# Substitutions in a minibinder against pseudaminic acid cytidylyltransferase

The target is pseudaminic acid cytidylyltransferase from Actinomycetes.

Target sequence: MVGQVVAVVPARGGSARVTRKNVRPFNGNPMITWPLSAAAQSGRFERVVVSTDDEEIAAIAREAGAEVPFTRPANLADQHAGTAPVIRHAITELALADDDIVVCLYPTAAITSEILSDALDQAGSSPERFVISVGRHRSPFERSLEARPDQTMAVAHPEHLLSRTQDLPVRYFDAGKFYIATASLWKSQETMMSEPFTPYFLPEWASVDIDEPEDWPLAEALHKACVLDSPR

Starting binder: MKRISESLKRRLELLYRFLLRKKKGSSDDFVLEILKDFFFGTGSEENKQRYDAFYKEYKKNGGDLEKAFEWLMKQ

A model of the two together, with the target as the first chain:
């Protein structure tokens, strides 16, 4: 039996690498409004909730139609707070039932309503497991190079120096964009990465992170190309 | 105009490769508009000049996108 479906968008006010990332204009709108709009456009969520410690973020979220029914506690708003404790706090504050589906949706413009709908369908097929957004590594790990202090390079895996790329395993990473599970799983498992979990394979453009300020124009360009102005 | 940093070149290469795949057989305008927005979105006058030089190279070669991009990556 499937309960209600709730999006929880964690959005703290502090950000170490990109100042005020969640409220910074991204293609003409505050960053946080994009995932909120995607969740709303999917038509799949009974509630869209923002977990924040910041009143500016809360005001923008409410204007965008999201709920901010609680304040994220200070001990969950520092740079070391994990995802699962933040979501468990939201589950408690919202009094969600064990069979409710909870989507942790991090603020990113890359996750569309179509991606959210597809991921929720996949979660419905395996409700006993987390669904984790994953990206694909573009270069094989076995072909990696290491920088040396003298500005030369070392081959990290000399045993694979002559290996063909097609003969090496494809590897993936936790993209950190969203996590889907029942409220009971969020409460019972220590980590979203408890095996087994189900991958949702993101399109390549959606797995690009904004880690440095220089990534912002790239992310905006990809968003325009893939979300706003896709050729037909 | 300064040489394009390796960091900017990597971002350009990623974006361009993706745009080509997304474009498929449609006109170059899709790629040109997104690249313009990328360069202008940096807020750098130098990057705006880089886009203008890239576009001039594109027109000079009779609309050869690949040739113009290869030229850009050597700057």
């Amino acid at each position: 039996m499937v309960g209600q479906v709730v999006a929880v968008v964690p959005a703290r006010g502090g950000s170490a690498r990109v100042t005020r990332k969640n409220v910074r204009p991204f293609n003409g709108n505050p960053m946080i409004t994009w995932p909120l709009s995607a969740a709303a456009q999917s038509g799949r969520f009974e509630r869209v909730v923002v977990s924040t410690d910041d009143e500016e973020i809360a005001a923008i979220a409410r204007e965008a139609g999201a709920e901010v029914p609680f304040t994220r506690p200070a001990n969950l708003a520092d740079q070391h707070a994990g995802t699962a404790p933040v979501i468990r706090h939201a589950i408690t504050e919202l009094a969600l039932a064990d069979d409710d589906i909870v989507v942790c949706l991090y603020p990113t413009a890359a996750i569309t309503s179509e991606i959210l709908s597809d991921a929720l369908d996949q979660a419905g097929s395996s409700p006993e497991r987390f669904v984790i957004s994953v990206g694909r590594h573009r270069s094989p790990f076995e072909r990696s190079l290491e920088a040396r202090p003298d500005q030369t390079m070392a081959v990290a895996h000399p045993e694979h120096l002559l290996s063909r790329t097609q003969d090496l395993p494809v590897r993936y990473f936790d993209a950190g964009k969203f996590y889907i599970a029942t409220a009971s799983l969020w409460k019972s498992q220590e980590t979203m990465m408890s095996e087994p979990f189900t991958p949702y394979f993101l399109p390549e453009w959606a797995s690009v992170d904004i880690d440095e300020p220089e990534d912002w124009p790239l992310a905006e360009a990809l968003h325009k190309a893939c979300v706003l102005d896709s050729p037909r | 105009m300064k040489r394009i940093s390796e960091s900017l070149k990597r971002r350009l290469e990623l974006l361009y490769r993706f745009l080509l795949r997304k474009k498929k057989g449609s006109s170059d305008d899709f790629v040109l508009e997104i690249l313009k927005d990328f360069f202008f979105g940096t807020g750098s006058e130098e990057n705006k000049q880089r886009y203008d030089a890239f576009y001039k190279e594109y027109k000079k070669n009779g609309g050869d996108l690949e040739k113009a991009f290869e030229w850009l990556m050597k700057q």

All structures and binding effects here come from computer predictions, not measurements.

## R11Y/G41Q

R11Y/G41Q is predicted to destabilize the complex greatly. In the starting parent, R11 on helix 1 lies against target E214 and L218 and pairs with D215, while G41 on helix 2 only grazes target P217. The model cannot place the variant reliably. Either a rigid ring at 11 or added bulk at 41 could be responsible.

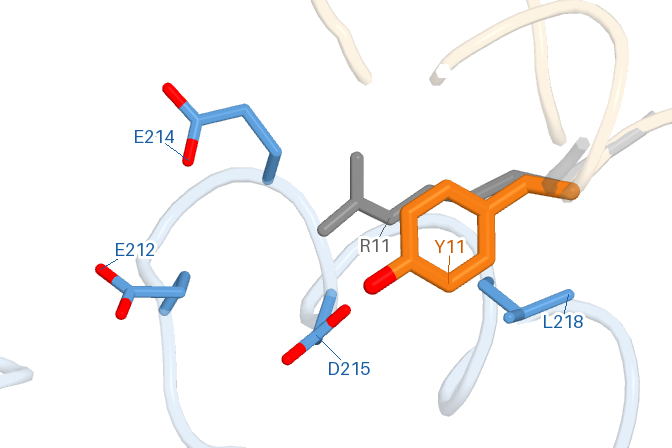
R11Y overlaid on the parent's pose near target E212, E214, D215 and L218, with the old side chain gray, the new one orange and target residues blue. Throughout, dashed lines are the polar contacts of just the one model drawn; a bond that most other predictions lack is treated as absent in the text.

## F30V

F30V is predicted to weaken binding. On helix 2, F30 rests on target A225 and P231, whereas valine touches L228 instead. Binder R21 also loses its salt bridge to target E204. Valine is probably too short to replace the ring.

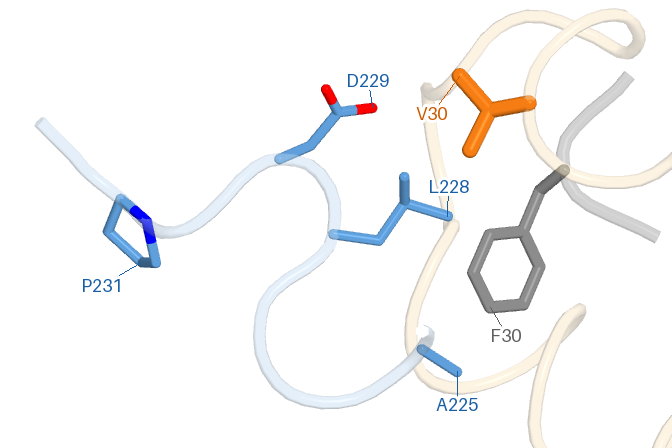
F30V beside target A225, L228, D229 and P231.

## R17Q/K22R

R17Q/K22R is predicted to strengthen binding greatly and becomes the parent. R17 on helix 1 pairs with target E204 but sits near the positive R138; glutamine makes no lasting contact. In the loop, K22 leans on target P231, whereas arginine hydrogen-bonds to the A225 backbone and pairs with D229. Relieved repulsion and better loop anchoring may both contribute.

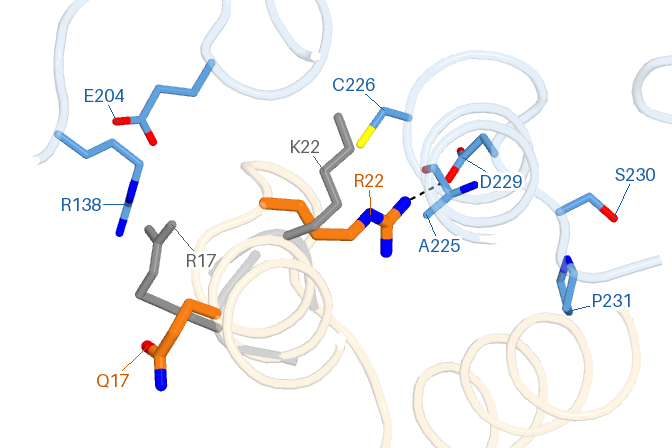
R17Q and K22R with target R138, E204, A225, D229 and P231.

## F18V

With F18V, the design is more likely to bind, by the model, and the substitution is kept. F18 on helix 1 touches target E204, W205 and L222, and valine retains only L222. Binder L14 now reaches target E204, and R22 reaches C226. A smaller side chain may let its neighbours settle better.

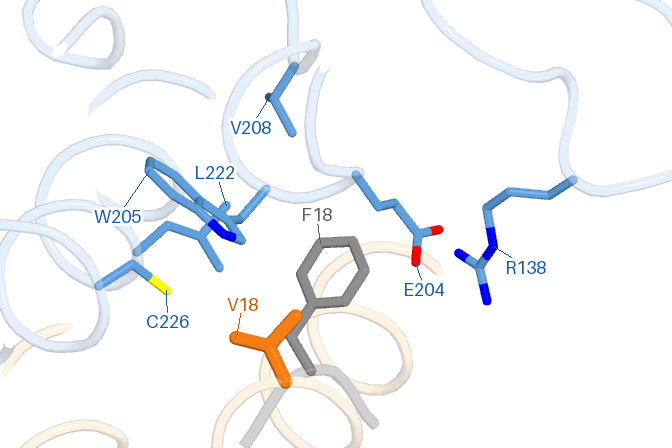
F18V among target E204, W205, L222 and C226.

## F38H

F38H is predicted to destabilize the complex. F38 on helix 2 covers target P217 and L218. Histidine moves to A221 and K224 and hydrogen-bonds to the P231 backbone, leaving binder F39 to cover the vacated patch. This rearrangement suggests that a polar ring suits the nonpolar patch poorly.

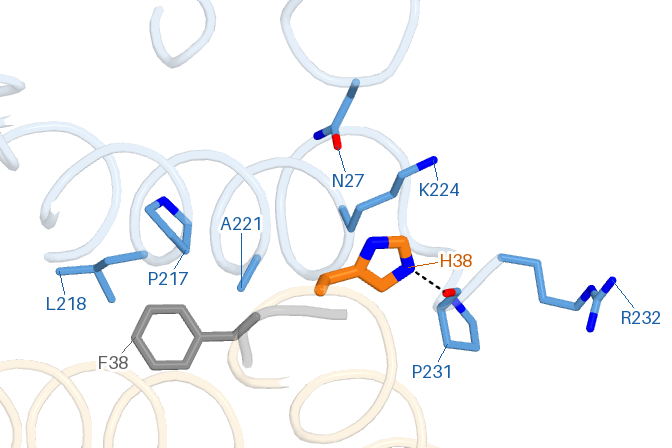
F38H with target P217, L218, A221, K224 and P231.

## F38L

F38L is predicted to weaken binding sharply. Leucine still touches target P217 and L218, so its own contacts do not explain the drop. Elsewhere, binder R11 separates from target D215, and L15 from L218, hinting that the ring helps position the helices.

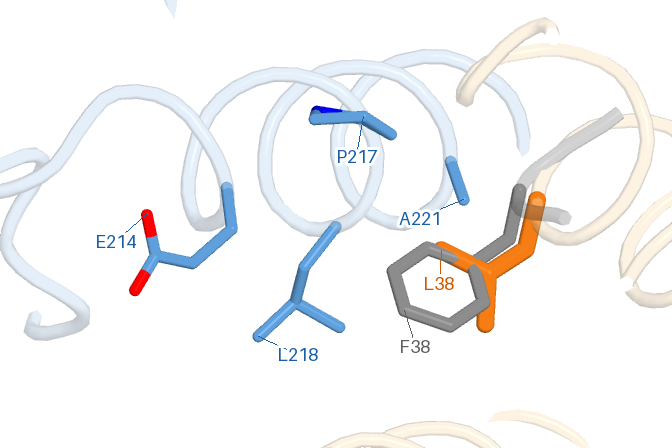
F38L near target E214, P217, L218 and A221.

## E13D/V18I

E13D/V18I leaves predicted binding about the same, so the parent stays. On helix 1, E13 only brushes target R138, while aspartate forms a salt bridge with it. Isoleucine at 18 keeps target L222 and adds E204 and W205. Extra contacts need not bring a net gain.

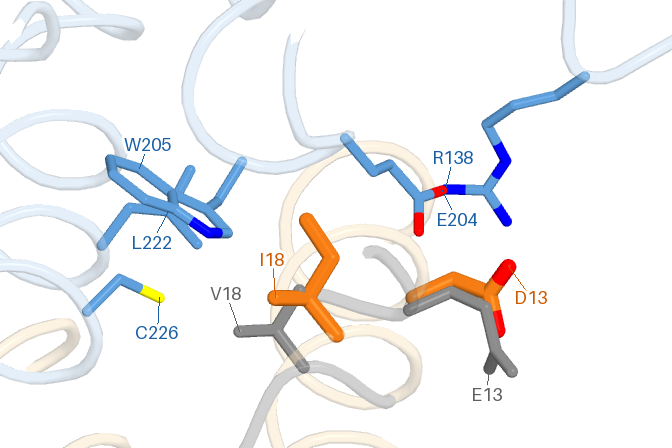
E13D and V18I with target R138, E204, W205 and L222.

## I34L/F38P

By the model, I34L/F38P is far less likely to bind. The parent's I34 sits against target A221 and A225, and F38 against P217 and L218; the variant has no dependable placement. Proline removes the ring and probably distorts helix 2, though I34L may contribute.

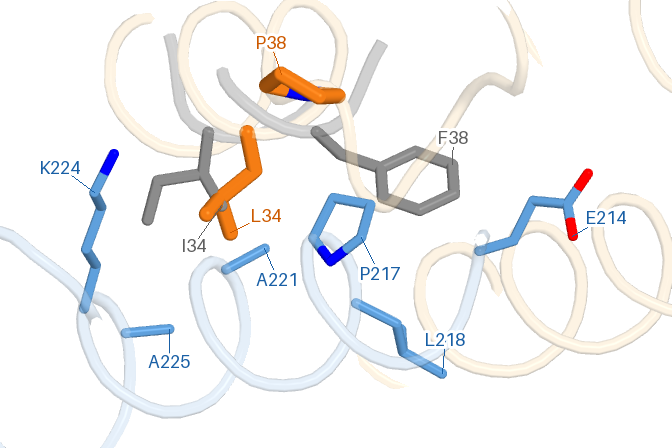
I34L and F38P overlaid on the parent's pose near target P217, L218, A221 and A225.

## L8V/L15N

L8V/L15N is predicted to destabilize the complex severely. On helix 1, L8 hardly reaches target E214, but L15 nestles among L218, A221 and L222. The variant's position is uncertain. Burying a polar amide in that hydrophobic patch is the likelier cause, although neither substitution is tested alone.

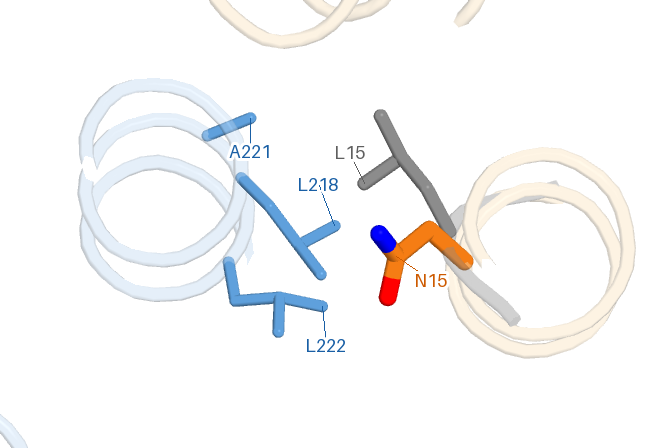
L15N overlaid on the parent's pose against target L218, A221 and L222.

## L14F/F30Y

L14F/F30Y is predicted to stabilize the complex and is carried forward. L14 on helix 1 touches only target E204, while phenylalanine spans R138, E204, V208 and L222. Tyrosine at 30 keeps the contact with target A225 and adds packing and a hydrogen bond to D229. Fuller packing and the new hydroxyl could each help.

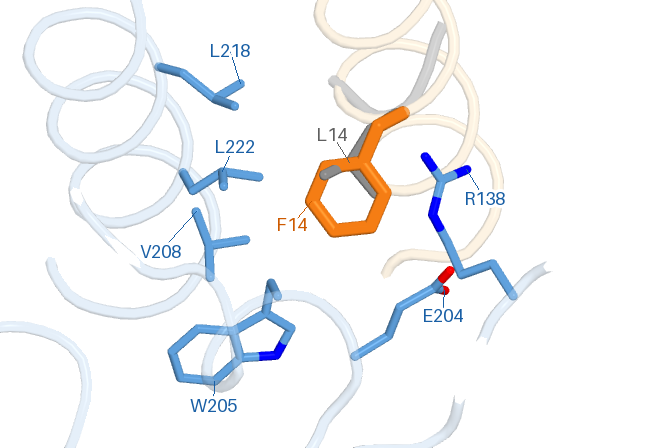
L14F among target R138, E204, V208 and L222.

## F14H/E33Y

F14H/E33Y is predicted to weaken binding greatly. It makes the well-packed ring at 14 smaller and more polar, and removes the charge that pairs E33, on helix 2, with target K224. Either loss could matter, and the model finds no convincing arrangement.

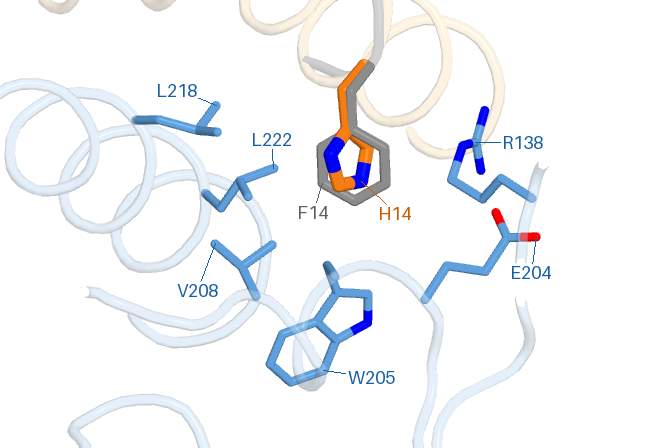
F14H with target R138, E204, V208 and L222.

## I34L/F38L

The I34L/F38L variant is less likely to bind, by the model. Position 34 keeps target K224 but loses A221, and position 38 keeps L218 but loses P217. Binder E33 also parts from target K224. Leucine is still hydrophobic, so shape appears to matter on this face of helix 2.

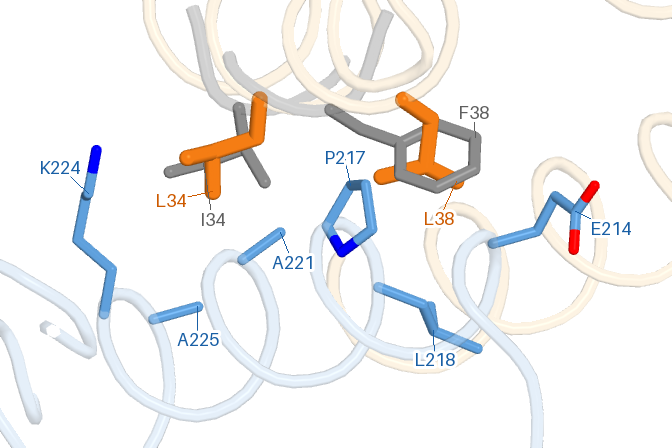
I34L and F38L beside target P217, L218, A221 and K224.

## R11Q

Predicted binding is essentially unchanged by R11Q, and the parent is retained. Arginine forms salt bridges with target E214 and D215. Glutamine instead hydrogen-bonds to the E214 backbone and still lies against L218, suggesting that a flexible polar side chain suffices without the charge.

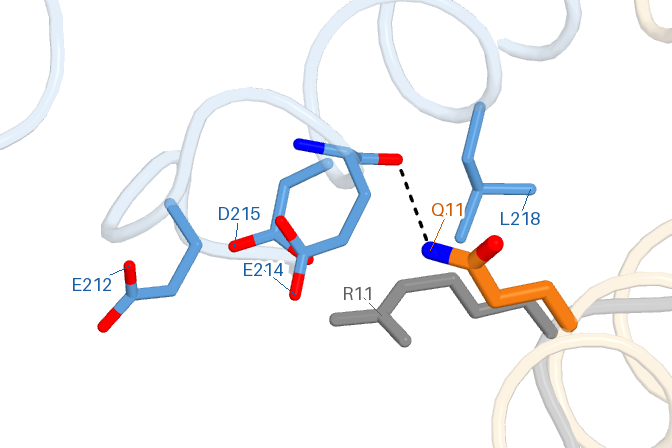
R11Q near target E212, E214, D215 and L218.

## F14A/R21P

F14A/R21P is predicted to destabilize the complex heavily. Alanine removes the ring lying on target V208 and L222, while proline cannot replace R21's salt bridge to target E204 and may disrupt helix 1. With no trustworthy structure for this double variant, the effects remain unresolved.

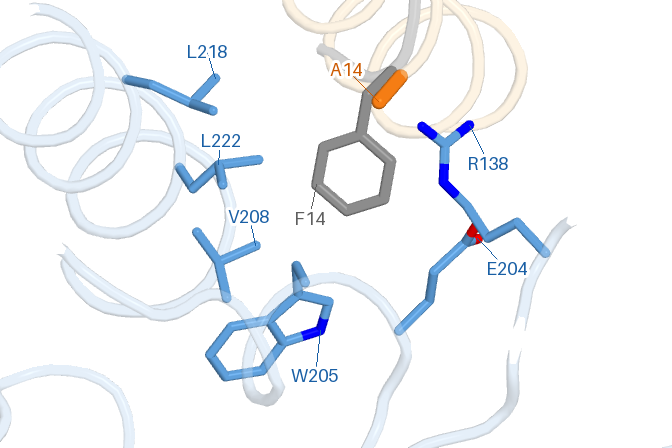
F14A overlaid on the parent's pose near target R138, E204, V208 and L222.

## F14R/K24M

F14R/K24M makes the design much less likely to bind, by the model. Arginine at 14 would put a positive charge beside target R138 and the hydrophobic V208 and L222. In the loop, the parent's K24 touches target P231 and R232 and hydrogen-bonds to the latter's backbone. Either site could suffer, but the variant's placement is unreliable.

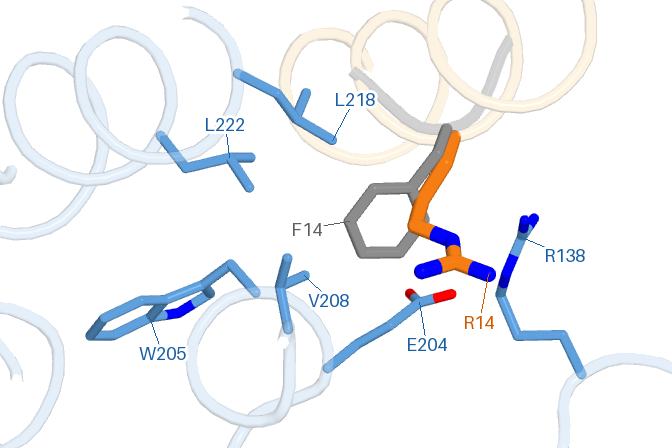
F14R overlaid on the parent's pose beside target R138, E204, V208 and L222.

## F14W/V18G

F14W/V18G is predicted to weaken binding drastically. In the parent, F14 and V18 share target L222, and V18 also meets W205. No clear binding mode emerges for the variant. Tryptophan may be too bulky, or glycine may leave a gap and loosen the helix.

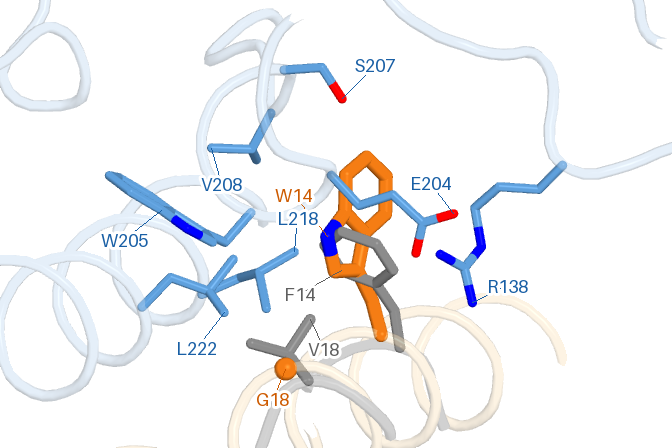
F14W and V18G with target R138, E204, W205, V208 and L222.

## R22H/T42R

R22H/T42R has little effect on the predicted stability of the complex and is not kept. Histidine trades R22's hydrogen bonds to the backbone of target A225 and D229 for a hydrogen bond to E204 and packing against E204 and W205. On helix 2, T42 skims target P217, whereas arginine rests on it and pairs with E214. Losses elsewhere, including binder E33's bridge to target K224, may offset these gains.

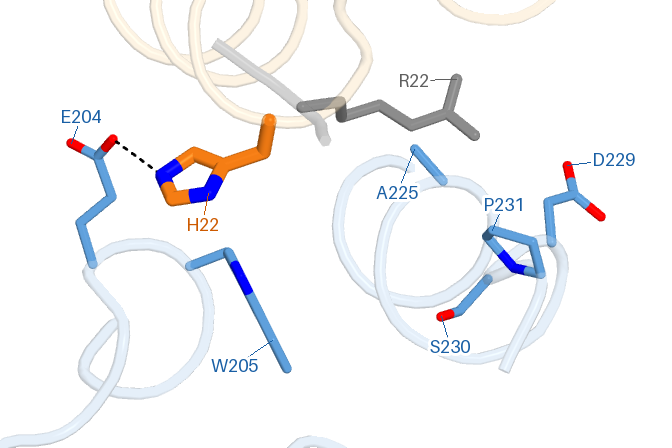
R22H among target E204, W205, A225, D229 and P231.

## The final design and what the target favors

The best design carries R17Q/K22R, F18V and L14F/F30Y. It is predicted to bind far more strongly than the starting binder, with a confidently modelled interface.

Final binder: MKRISESLKRRLEFLYQVLLRRKKGSSDDYVLEILKDFFFGTGSEENKQRYDAFYKEYKKNGGDLEKAFEWLMKQ

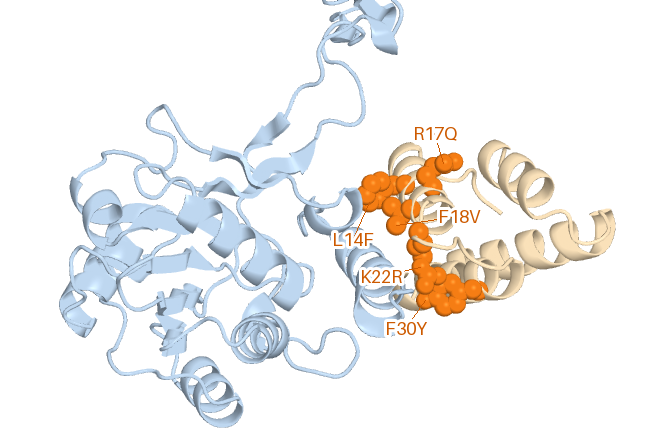
The final complex, with the target pale blue, the binder pale orange and side chains that differ from the start as orange spheres.

The predictions favor a hydrophobic core over target V208, P217, L218, A221 and L222. On the binder, that means phenylalanine at 14 and 38, leucine at 15, isoleucine at 34 and a compact branched side chain at 18. Single substitutions support the choices at 18 and 38; the others rest on paired changes.

Around the core, they favor an aromatic ring at 30 near target A225, and polar partners for the target's charges: binder R21 for E204, R22 and Y30 near D229, and E33 and D37 for K224. A neutral residue at 17 appears to suit the neighbourhood of target R138, while position 11 accepts arginine or glutamine.

The predictions argue against replacing the rings at 30 or 38 with aliphatic side chains, and against polar residues in the core. Paired variants also suggest avoiding positive charge beside target R138, and new prolines or glycines in the contacting helices.